Engineer: The target is a bacterial GNAT family acetyltransferase.

Target sequence: MPNESTADIIKTVTNKESNLVIRPFTASDTDVVILIWGQCGLIKPWNNPHLDIVRKLSFQPDWFLVGELYGEVIATAMFGCDEHRGWLNYFAVTPKFQKLGYGSQLMAFGEMKLIEKGCPKLNLQIRADNSTAAIFYKTVGYTQDTVISLGKRLIKDEALDKPIDKTINKPINNAQQKN

Starting minibinder: MTEKTYQKLQKKLKKVVKSGDSKDKRDFVMEVEELALEGKLTFDQAVKAVADLAEGMKERRARGQ

Here is the predicted structure of the unmutated complex.
């Protein structure tokens, strides 16, 4: 299977349909992508965005997409499919360009790729207090599943003053009822 | 100190791309993450190393099917 130039495909789309150019992430995008994530409140003290990029680049890297407007990266999305369901992470549009349709264009592009793969459903999570995101996803056809979302940290991302304490997760994990 | 580590990783990268073995790829990524967490590799170097791996695997598929 020959792999055609992504730049040629993006250039063709730009010349015919929109000013937004959607393409895979490259390493030179790292700083601007992390800046956008910070501006959109997606970076938390307990996660390392560089390591999240490393992990995404190790799995379906062509599905880590950026949206470019006149050569400037303004939007990001990490799409993926585990052969059962699609997942979206790190979907962001820089605040200056929000509510102008660029998010919808990036979503439509990623959804098309998932449909072509035969992925039947795309899942995502938003913070419970993020009503702006909830409104956006509803307008592009997403509905809330009636589920409880649970998570467990297995590998710590922290660049700590101390080395990782390998025993931290064992004693506390037996007390699952602590809230 | 981190530059020496990065150059060693670049040599390993060439071998991993040549082999195309999924276990070697997984092991490389895990080593990159571990070195970055230990401060032996900068996070920018970690992203670059794995981006180069991803590009090498893409080129391998295009040539070898």
């Amino acid at each position: 299977m020959p792999n055609e130039s992504t730049a040629d495909i993006i250039k063709t789309v730009t010349n015919k349909e929109s000013n937004l150019v959607i393409r895979p992430f490259t390493a030179s995008d790292t700083d601007v992508v992390i800046l956008i994530w910070g501006q959109c409140g997606l970076i938390k003290p307990w996660n390392n965005p560089h390591l999240d990029i490393v992990r995404k680049l190790s799995f379906q890297p062509d599905w880590f997409l950026v949206g470019e407007l006149y050569g400037e990266v303004i939007a990001t999305a990490m799409f993926g499919c585990d052969e059962h369901r699609g997942w979206l992470n790190y979907f962001a549009v820089t605040p200056k360009f929000q509510k102008l349709g660029y998010g919808s264009q990036l979503m439509a592009f990623g959804e098309m790729k998932l449909i072509e793969k035969g992925c039947p459903k795309l899942n995502l999570q938003i913070r419970a207090d993020n009503s702006t995101a909830a409104i956006f996803y509803k307008t592009v056809g997403y509905t809330q599943d009636t589920v409880i979302s649970l998570g467990k940290r297995l590998i710590k991302d922290e660049a700590l003053d101390k080395p990782i304490d390998k025993t931290i997760n064992k004693p506390i994990n037996n007390a699952q009822q602590k809230n | 100190m981190t530059e020496k580590t990065y150059q060693k990783l670049q040599k390993k990268l060439k071998k991993v791309v040549k082999s195309g073995d999924s276990k070697d790829k997984r092991d490389f990524v895990m080593e990159v993450e571990e070195l970055a967490l230990e401060g032996k590799l900068t996070f920018d170097q970690a992203v670059k190393a794995v981006a180069d791996l991803a590009e090498g695997m893409k080129e391998r598929r295009a040539r070898g099917q």

Analyst: Every structure and binding outcome here is computed, and nothing has been measured.

Engineer: Round one is K25I/V47S/A62W. The binder's Lys25 grazes target Ser58, Ala62 has no stable partner, and Val47 rests against target Phe25, Ala27, His50 and Ile53. How would you describe the predicted impact?

Analyst: Strongly negative, most likely. No reliable pose emerges. A polar serine probably suits that largely hydrophobic patch poorly, though the other changes may contribute.

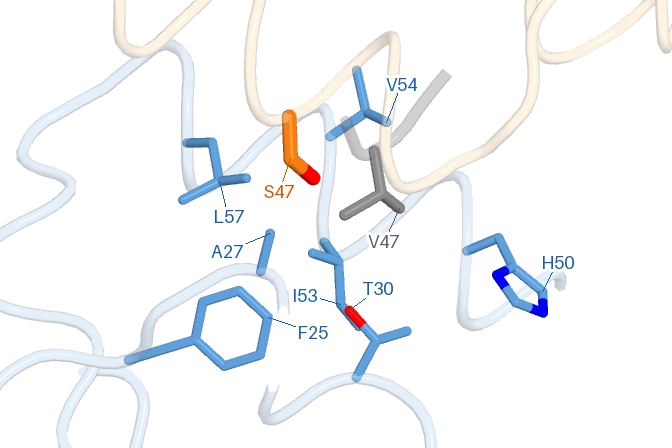
V47S near target Phe25, His50 and Ile53, with the old side chain gray, the new one orange and target residues blue. In every panel, a dashed line is a polar contact in that particular model; the discussion ignores those that don't recur across predictions.

Engineer: Next is K48E/A51G/A54L, on the binder's third helix. Lys48 brushes target Ala27, Ala51 brushes Ala27 and Leu57, and Ala54 sits against Pro61. Should I prioritize it?

Analyst: No, predicted binding falls sharply. Glu48 has no stable contact, Gly51 only skims target Leu57, and Leu54 still meets Pro61. Glycine may loosen the helix while offering less surface to pack.

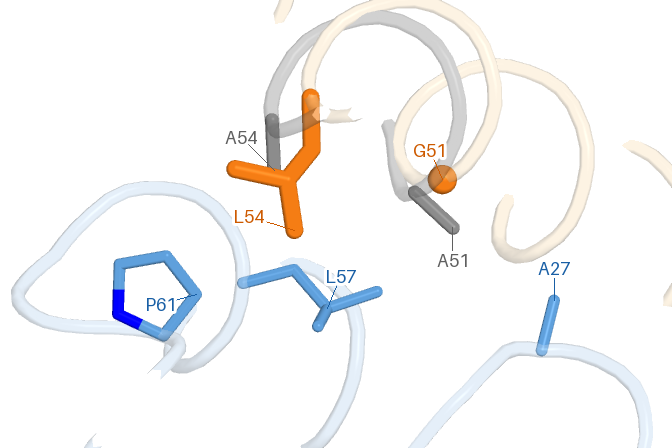
A54L and A51G beside target Ala27, Leu57 and Pro61.

Engineer: In A46P/K48N/V50A, binder Ala46 lightly touches target Val54, Lys48 brushes Ala27, and Val50 packs against Val54 and Leu57. Claim: this variant and the running best bind about equally. True or false?

Analyst: False; it is predicted to bind far worse, with no dependable pose. Proline can break a helix and alanine removes hydrophobic bulk, so either could be responsible.

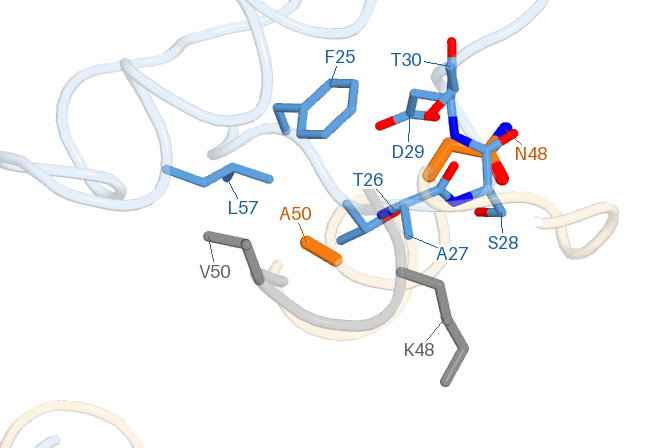
V50A and K48N overlaid on the earlier pose, near target Ala27 and Leu57.

Engineer: Consider D44Q/V47P/A51L. Binder Asp44 hydrogen-bonds to target His50 and lies near the like-charged Asp31. Val47 covers the Phe25 patch, and Ala51 skims Ala27 and Leu57. Can this be regarded as beneficial?

Analyst: No, it is predicted to be very detrimental. Leu51 reaches target Thr26 and Leu57, but Pro47 keeps only Ala27 and Gln44 makes just glancing contacts. Binder Glu33 loses its salt bridge and Phe43 some packing, suggesting that proline distorts the helix and shifts the fit.

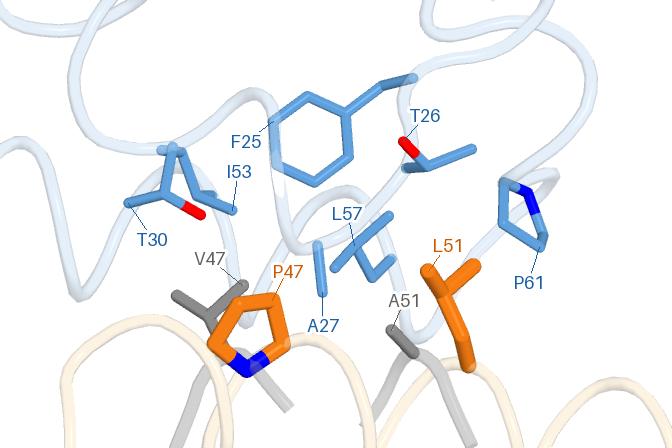
V47P and A51L facing target Phe25, Thr26, Ala27 and Leu57.

Engineer: E33D/L37F alters the second helix. Binder Glu33 lies against target Val54 and forms a salt bridge with Arg55, while Leu37 contacts Leu51 and Asp157. Does it strengthen binding?

Analyst: No, modelled binding gets much weaker, and the placement becomes uncertain. Aspartate may be too short to cover target Val54, or the phenyl ring may fit badly.

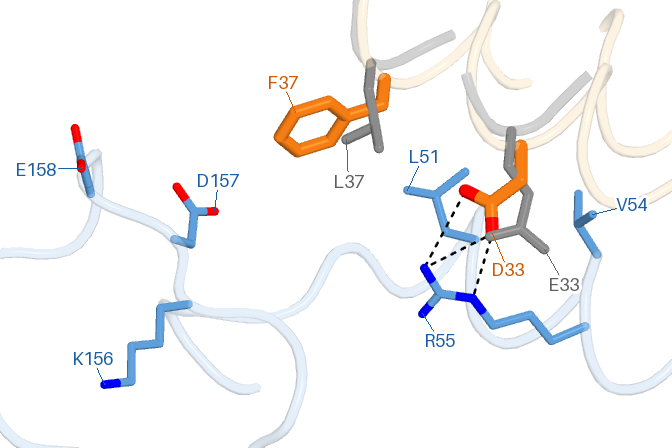
L37F and E33D near target Leu51, Val54, Arg55 and Asp157.

Engineer: What impact do you expect from M1S/D44N/K48Q? Binder Met1 has no lasting contact, Asp44 bonds to target His50 beside Asp31, and Lys48 brushes Ala27.

Analyst: Positive, by the prediction, so this becomes the running best. Asn44 hydrogen-bonds to both target Asp31 and His50, Gln48 settles against Ala27, and Ser1 stays free. Binder Glu33 also picks up target Leu51. Replacing an acid with an amide plausibly turns repulsion into a bond, though no change is isolated.

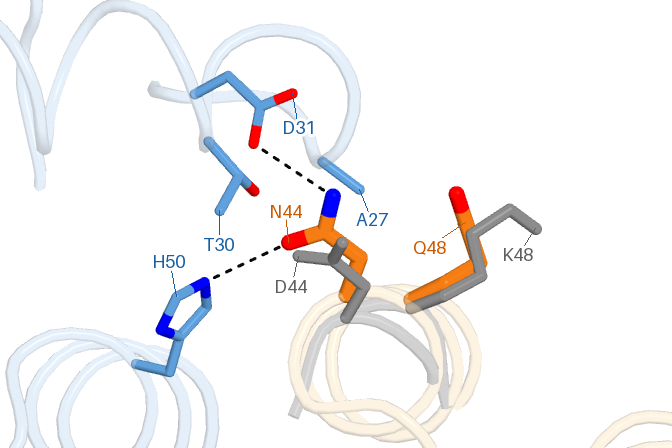
D44N and K48Q beside target Ala27, Asp31 and His50.

Engineer: On that design, take E33D/Q48M/K58E. Binder Glu33 touches target Leu51 and Val54 and pairs with Arg55, Gln48 rests on Ala27, and Lys58 pairs with Asp62. Is it a priority?

Analyst: No, expected binding drops steeply. Asp33 keeps the salt bridge but loses the packing, Met48 hardly reaches target Ala27, and Glu58 has no partner. Reversing the charge opposite Asp62 probably hurts, as may shortening binder residue 33.

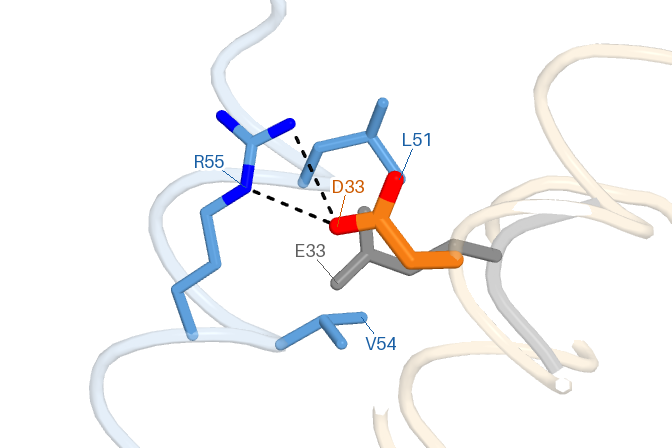
E33D near target Leu51, Val54 and Arg55.

Engineer: Now K25D/F43D/N44S. Binder Lys25 hydrogen-bonds to the backbone of target Ser58, Phe43 lies against Asn48, His50 and Leu51, and Asn44 bonds to Asp31 and His50. True or false: it binds about as well as the running best?

Analyst: False; it is predicted to bind worse. Asp25 and Ser44 make no lasting contacts, and Asp43 retains only target His50. The shorter side chains apparently sacrifice both hydrogen bonds and nonpolar cover.

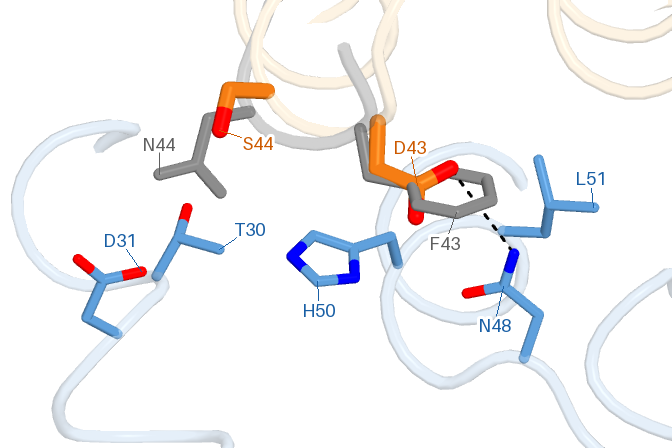
F43D and N44S near target Asp31, Asn48, His50 and Leu51.

Engineer: With E33M/A51Y, binder Glu33 starts against target Leu51 and Val54, paired with Arg55, and Ala51 just grazes Ala27 and Leu57. Is this beneficial for engaging the target?

Analyst: Yes, it is predicted to be beneficial and becomes the running best. Met33 keeps the packing without the salt bridge. Tyr51 spreads across target Thr26, Ala27 and Leu57, while binder Val47 gives up Ala27. The ring probably fills spare room and methionine suits its nonpolar neighbours, but their shares can't be separated.

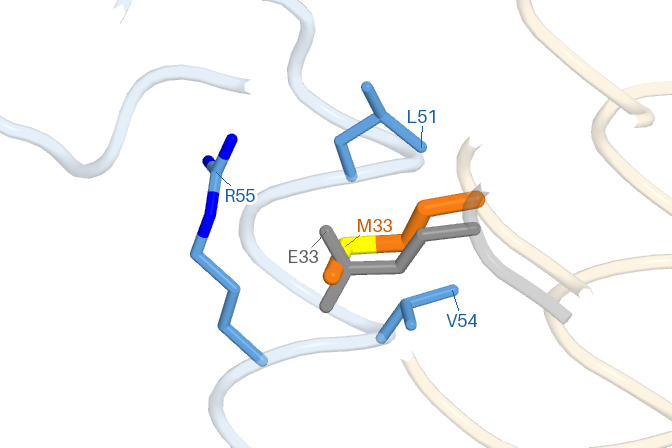
E33M beside target Leu51, Val54 and Arg55.

Engineer: From there, does S22E/F43L/Q48W strengthen binding? Binder Ser22 has no regular partner, Phe43 contacts target Asn48, His50 and Leu51, and Gln48 now only brushes Ala27.

Analyst: No, predicted binding is far weaker, without a credible pose. I suspect the two interface changes, since Ser22 has no contact to lose.

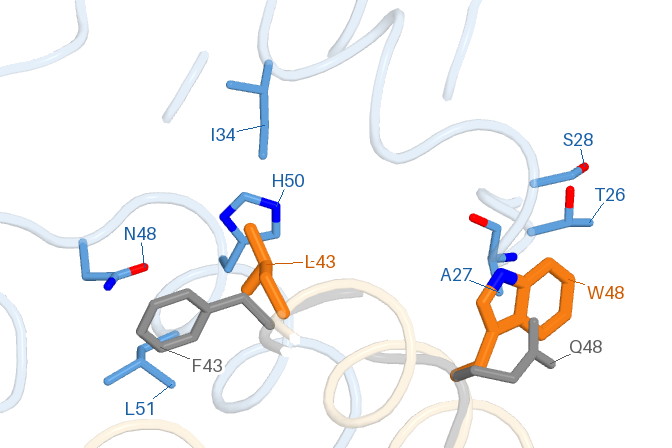
F43L and Q48W overlaid on the earlier pose, near target Ala27, Asn48, His50 and Leu51.

Engineer: How would you describe F43L/Q48W alone, starting from those same contacts?

Analyst: Strongly negative, most likely, again with no settled pose. The failure therefore doesn't require S22E. Leucine may cover too little, or tryptophan may be too bulky beside target Ala27.

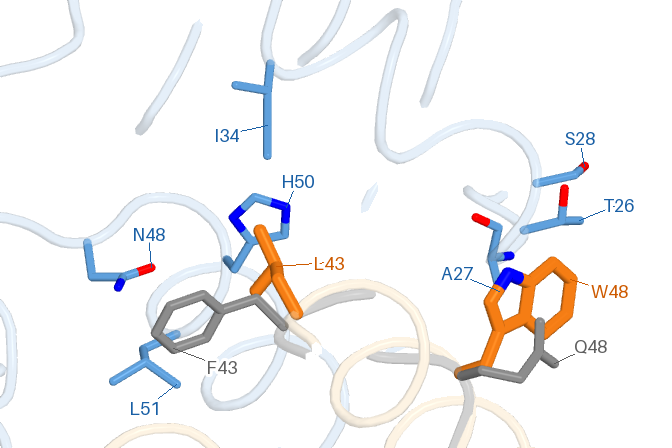
F43L and Q48W superimposed on the earlier pose, with target Ala27, Ser28, His50 and Leu51.

Engineer: Should I prioritize K25L/Y51L/A54E? Binder Lys25 now has no steady partner, Tyr51 covers target Thr26, Ala27 and Leu57, and Ala54 meets Pro61.

Analyst: No, computed binding falls a long way, and no trustworthy pose remains. Losing the broad ring could matter, as could pressing a charge against target Pro61.

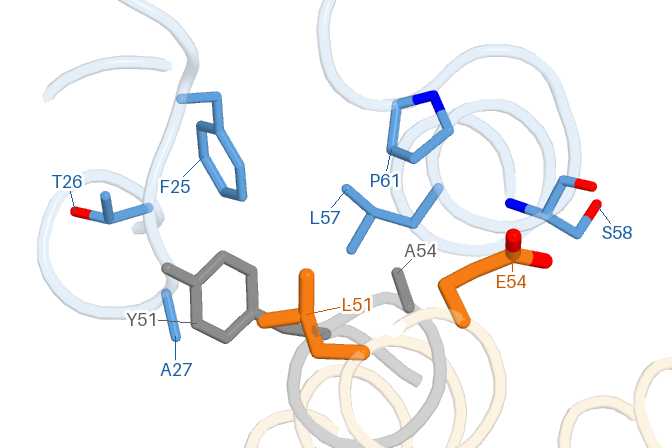
Y51L and A54E near target Thr26, Ala27, Leu57 and Pro61.

Engineer: For V29I/E34P/F43W, binder Val29 touches target Ser58, Glu34 touches Leu160, and Phe43 meets Asn48, His50 and Leu51. Claim: it matches the running best. True or false?

Analyst: False; modelled binding is worse. Ile29 keeps target Ser58, but Pro34 loses Leu160 and Trp43 loses Asn48. Binder Asn44 and Val47 let go of His50, and Leu37 of Leu51, although Val47 and Gln48 gain packing against Ala27. The proline or the larger ring may nudge the helices out of place.

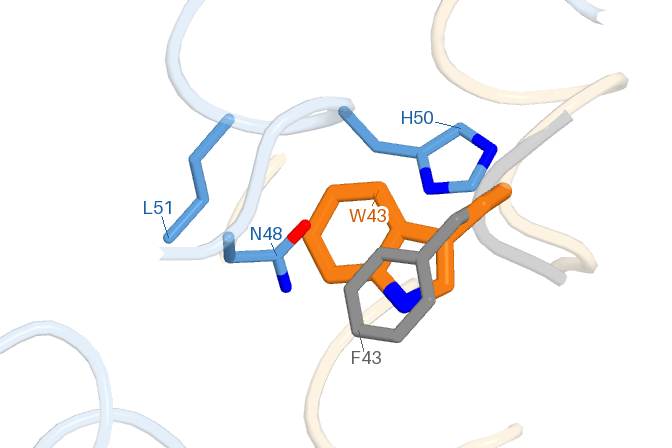
F43W beside target Asn48, His50 and Leu51.

Engineer: Is K8E/Q48W beneficial? Binder Lys8, on the first helix, has no stable target contact, and Gln48 skims target Ala27.

Analyst: No, it is predicted to be highly detrimental, with no convincing pose. All three Trp48 variants behave this way, this one with Phe43 intact. That points to tryptophan crowding the interface, although it never appears alone.

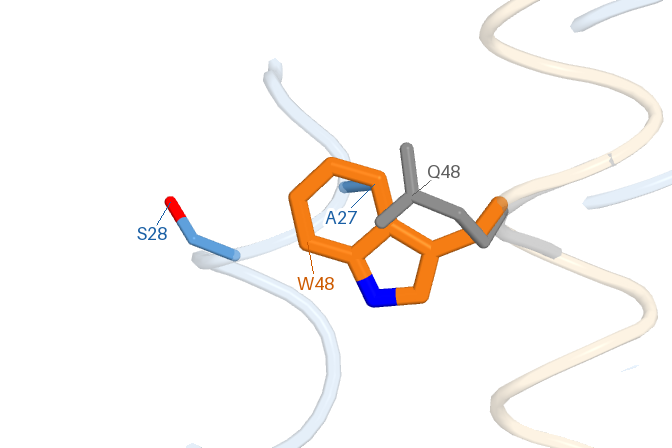
Q48W overlaid on the earlier pose, near target Ala27 and Ser28.

Engineer: Does L37R/F43L strengthen binding? Binder Leu37 contacts target Leu51, Asp157, Glu158 and Ala159, while Phe43 meets Asn48, His50 and Leu51.

Analyst: No, predicted binding stays about the same, and the running best stands. Arg37 sits near the like-charged target Arg55, and Leu43 keeps only His50. Those poorer contacts don't explain the tie. Still, Leu43 is tolerated here, adding to the suspicion against Trp48.

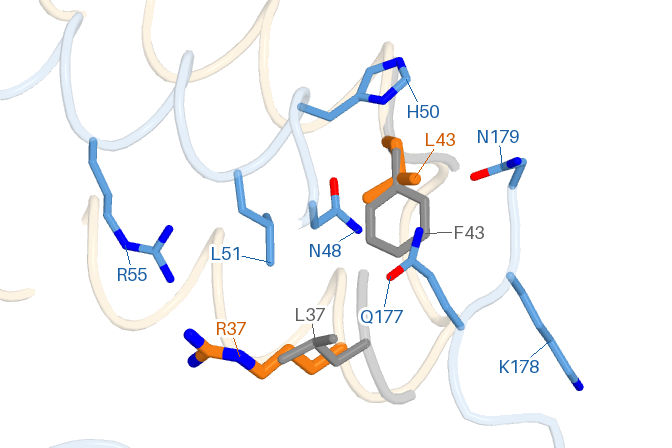
L37R and F43L near target Asn48, His50, Leu51 and Arg55.

Engineer: Which design is best overall?

Analyst: The one carrying M1S/E33M/D44N/K48Q/A51Y, which has a confidently modelled interface and is predicted to bind far better than the start.

Its sequence: STEKTYQKLQKKLKKVVKSGDSKDKRDFVMEVMELALEGKLTFNQAVQAVYDLAEGMKERRARGQ

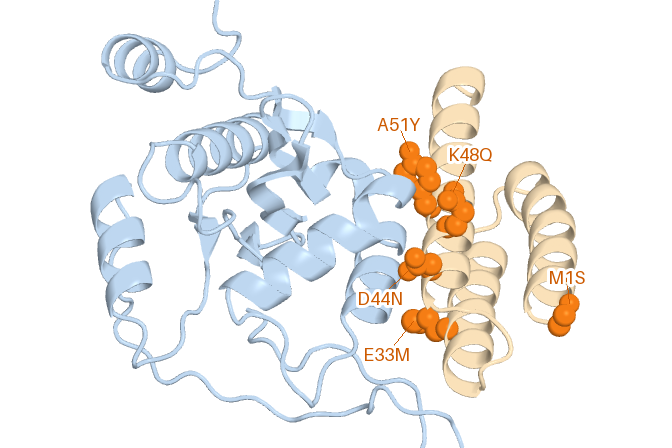
The whole final complex, with the target pale blue, the binder pale orange and side chains that differ from the start as orange spheres.

Engineer: What does this target want from a binder?

Analyst: The predictions favor a largely nonpolar face on the second and third helices, though most evidence comes from combined changes. Binder Val47 covers target Phe25, His50 and Ile53, while Met33 and Val50 cover Leu51, Val54 and Leu57. Binder position 51 appears to suit a broad ring over target Thr26, Ala27 and Leu57, and position 54 a small side chain against Pro61. Binder Leu37 and Phe43 flank target Leu51, with some latitude for replacement.

Among polar contacts, the predictions favor binder Asn44 bridging target Asp31 and His50, Gln48 beside Ala27, and a positive Lys58 opposite Asp62. A salt bridge to target Arg55 looks dispensable. They argue against proline or glycine in the contact helices, tryptophan at binder position 48, acids facing the target's aspartates, and shortening the side chains at binder positions 33, 47 and 50.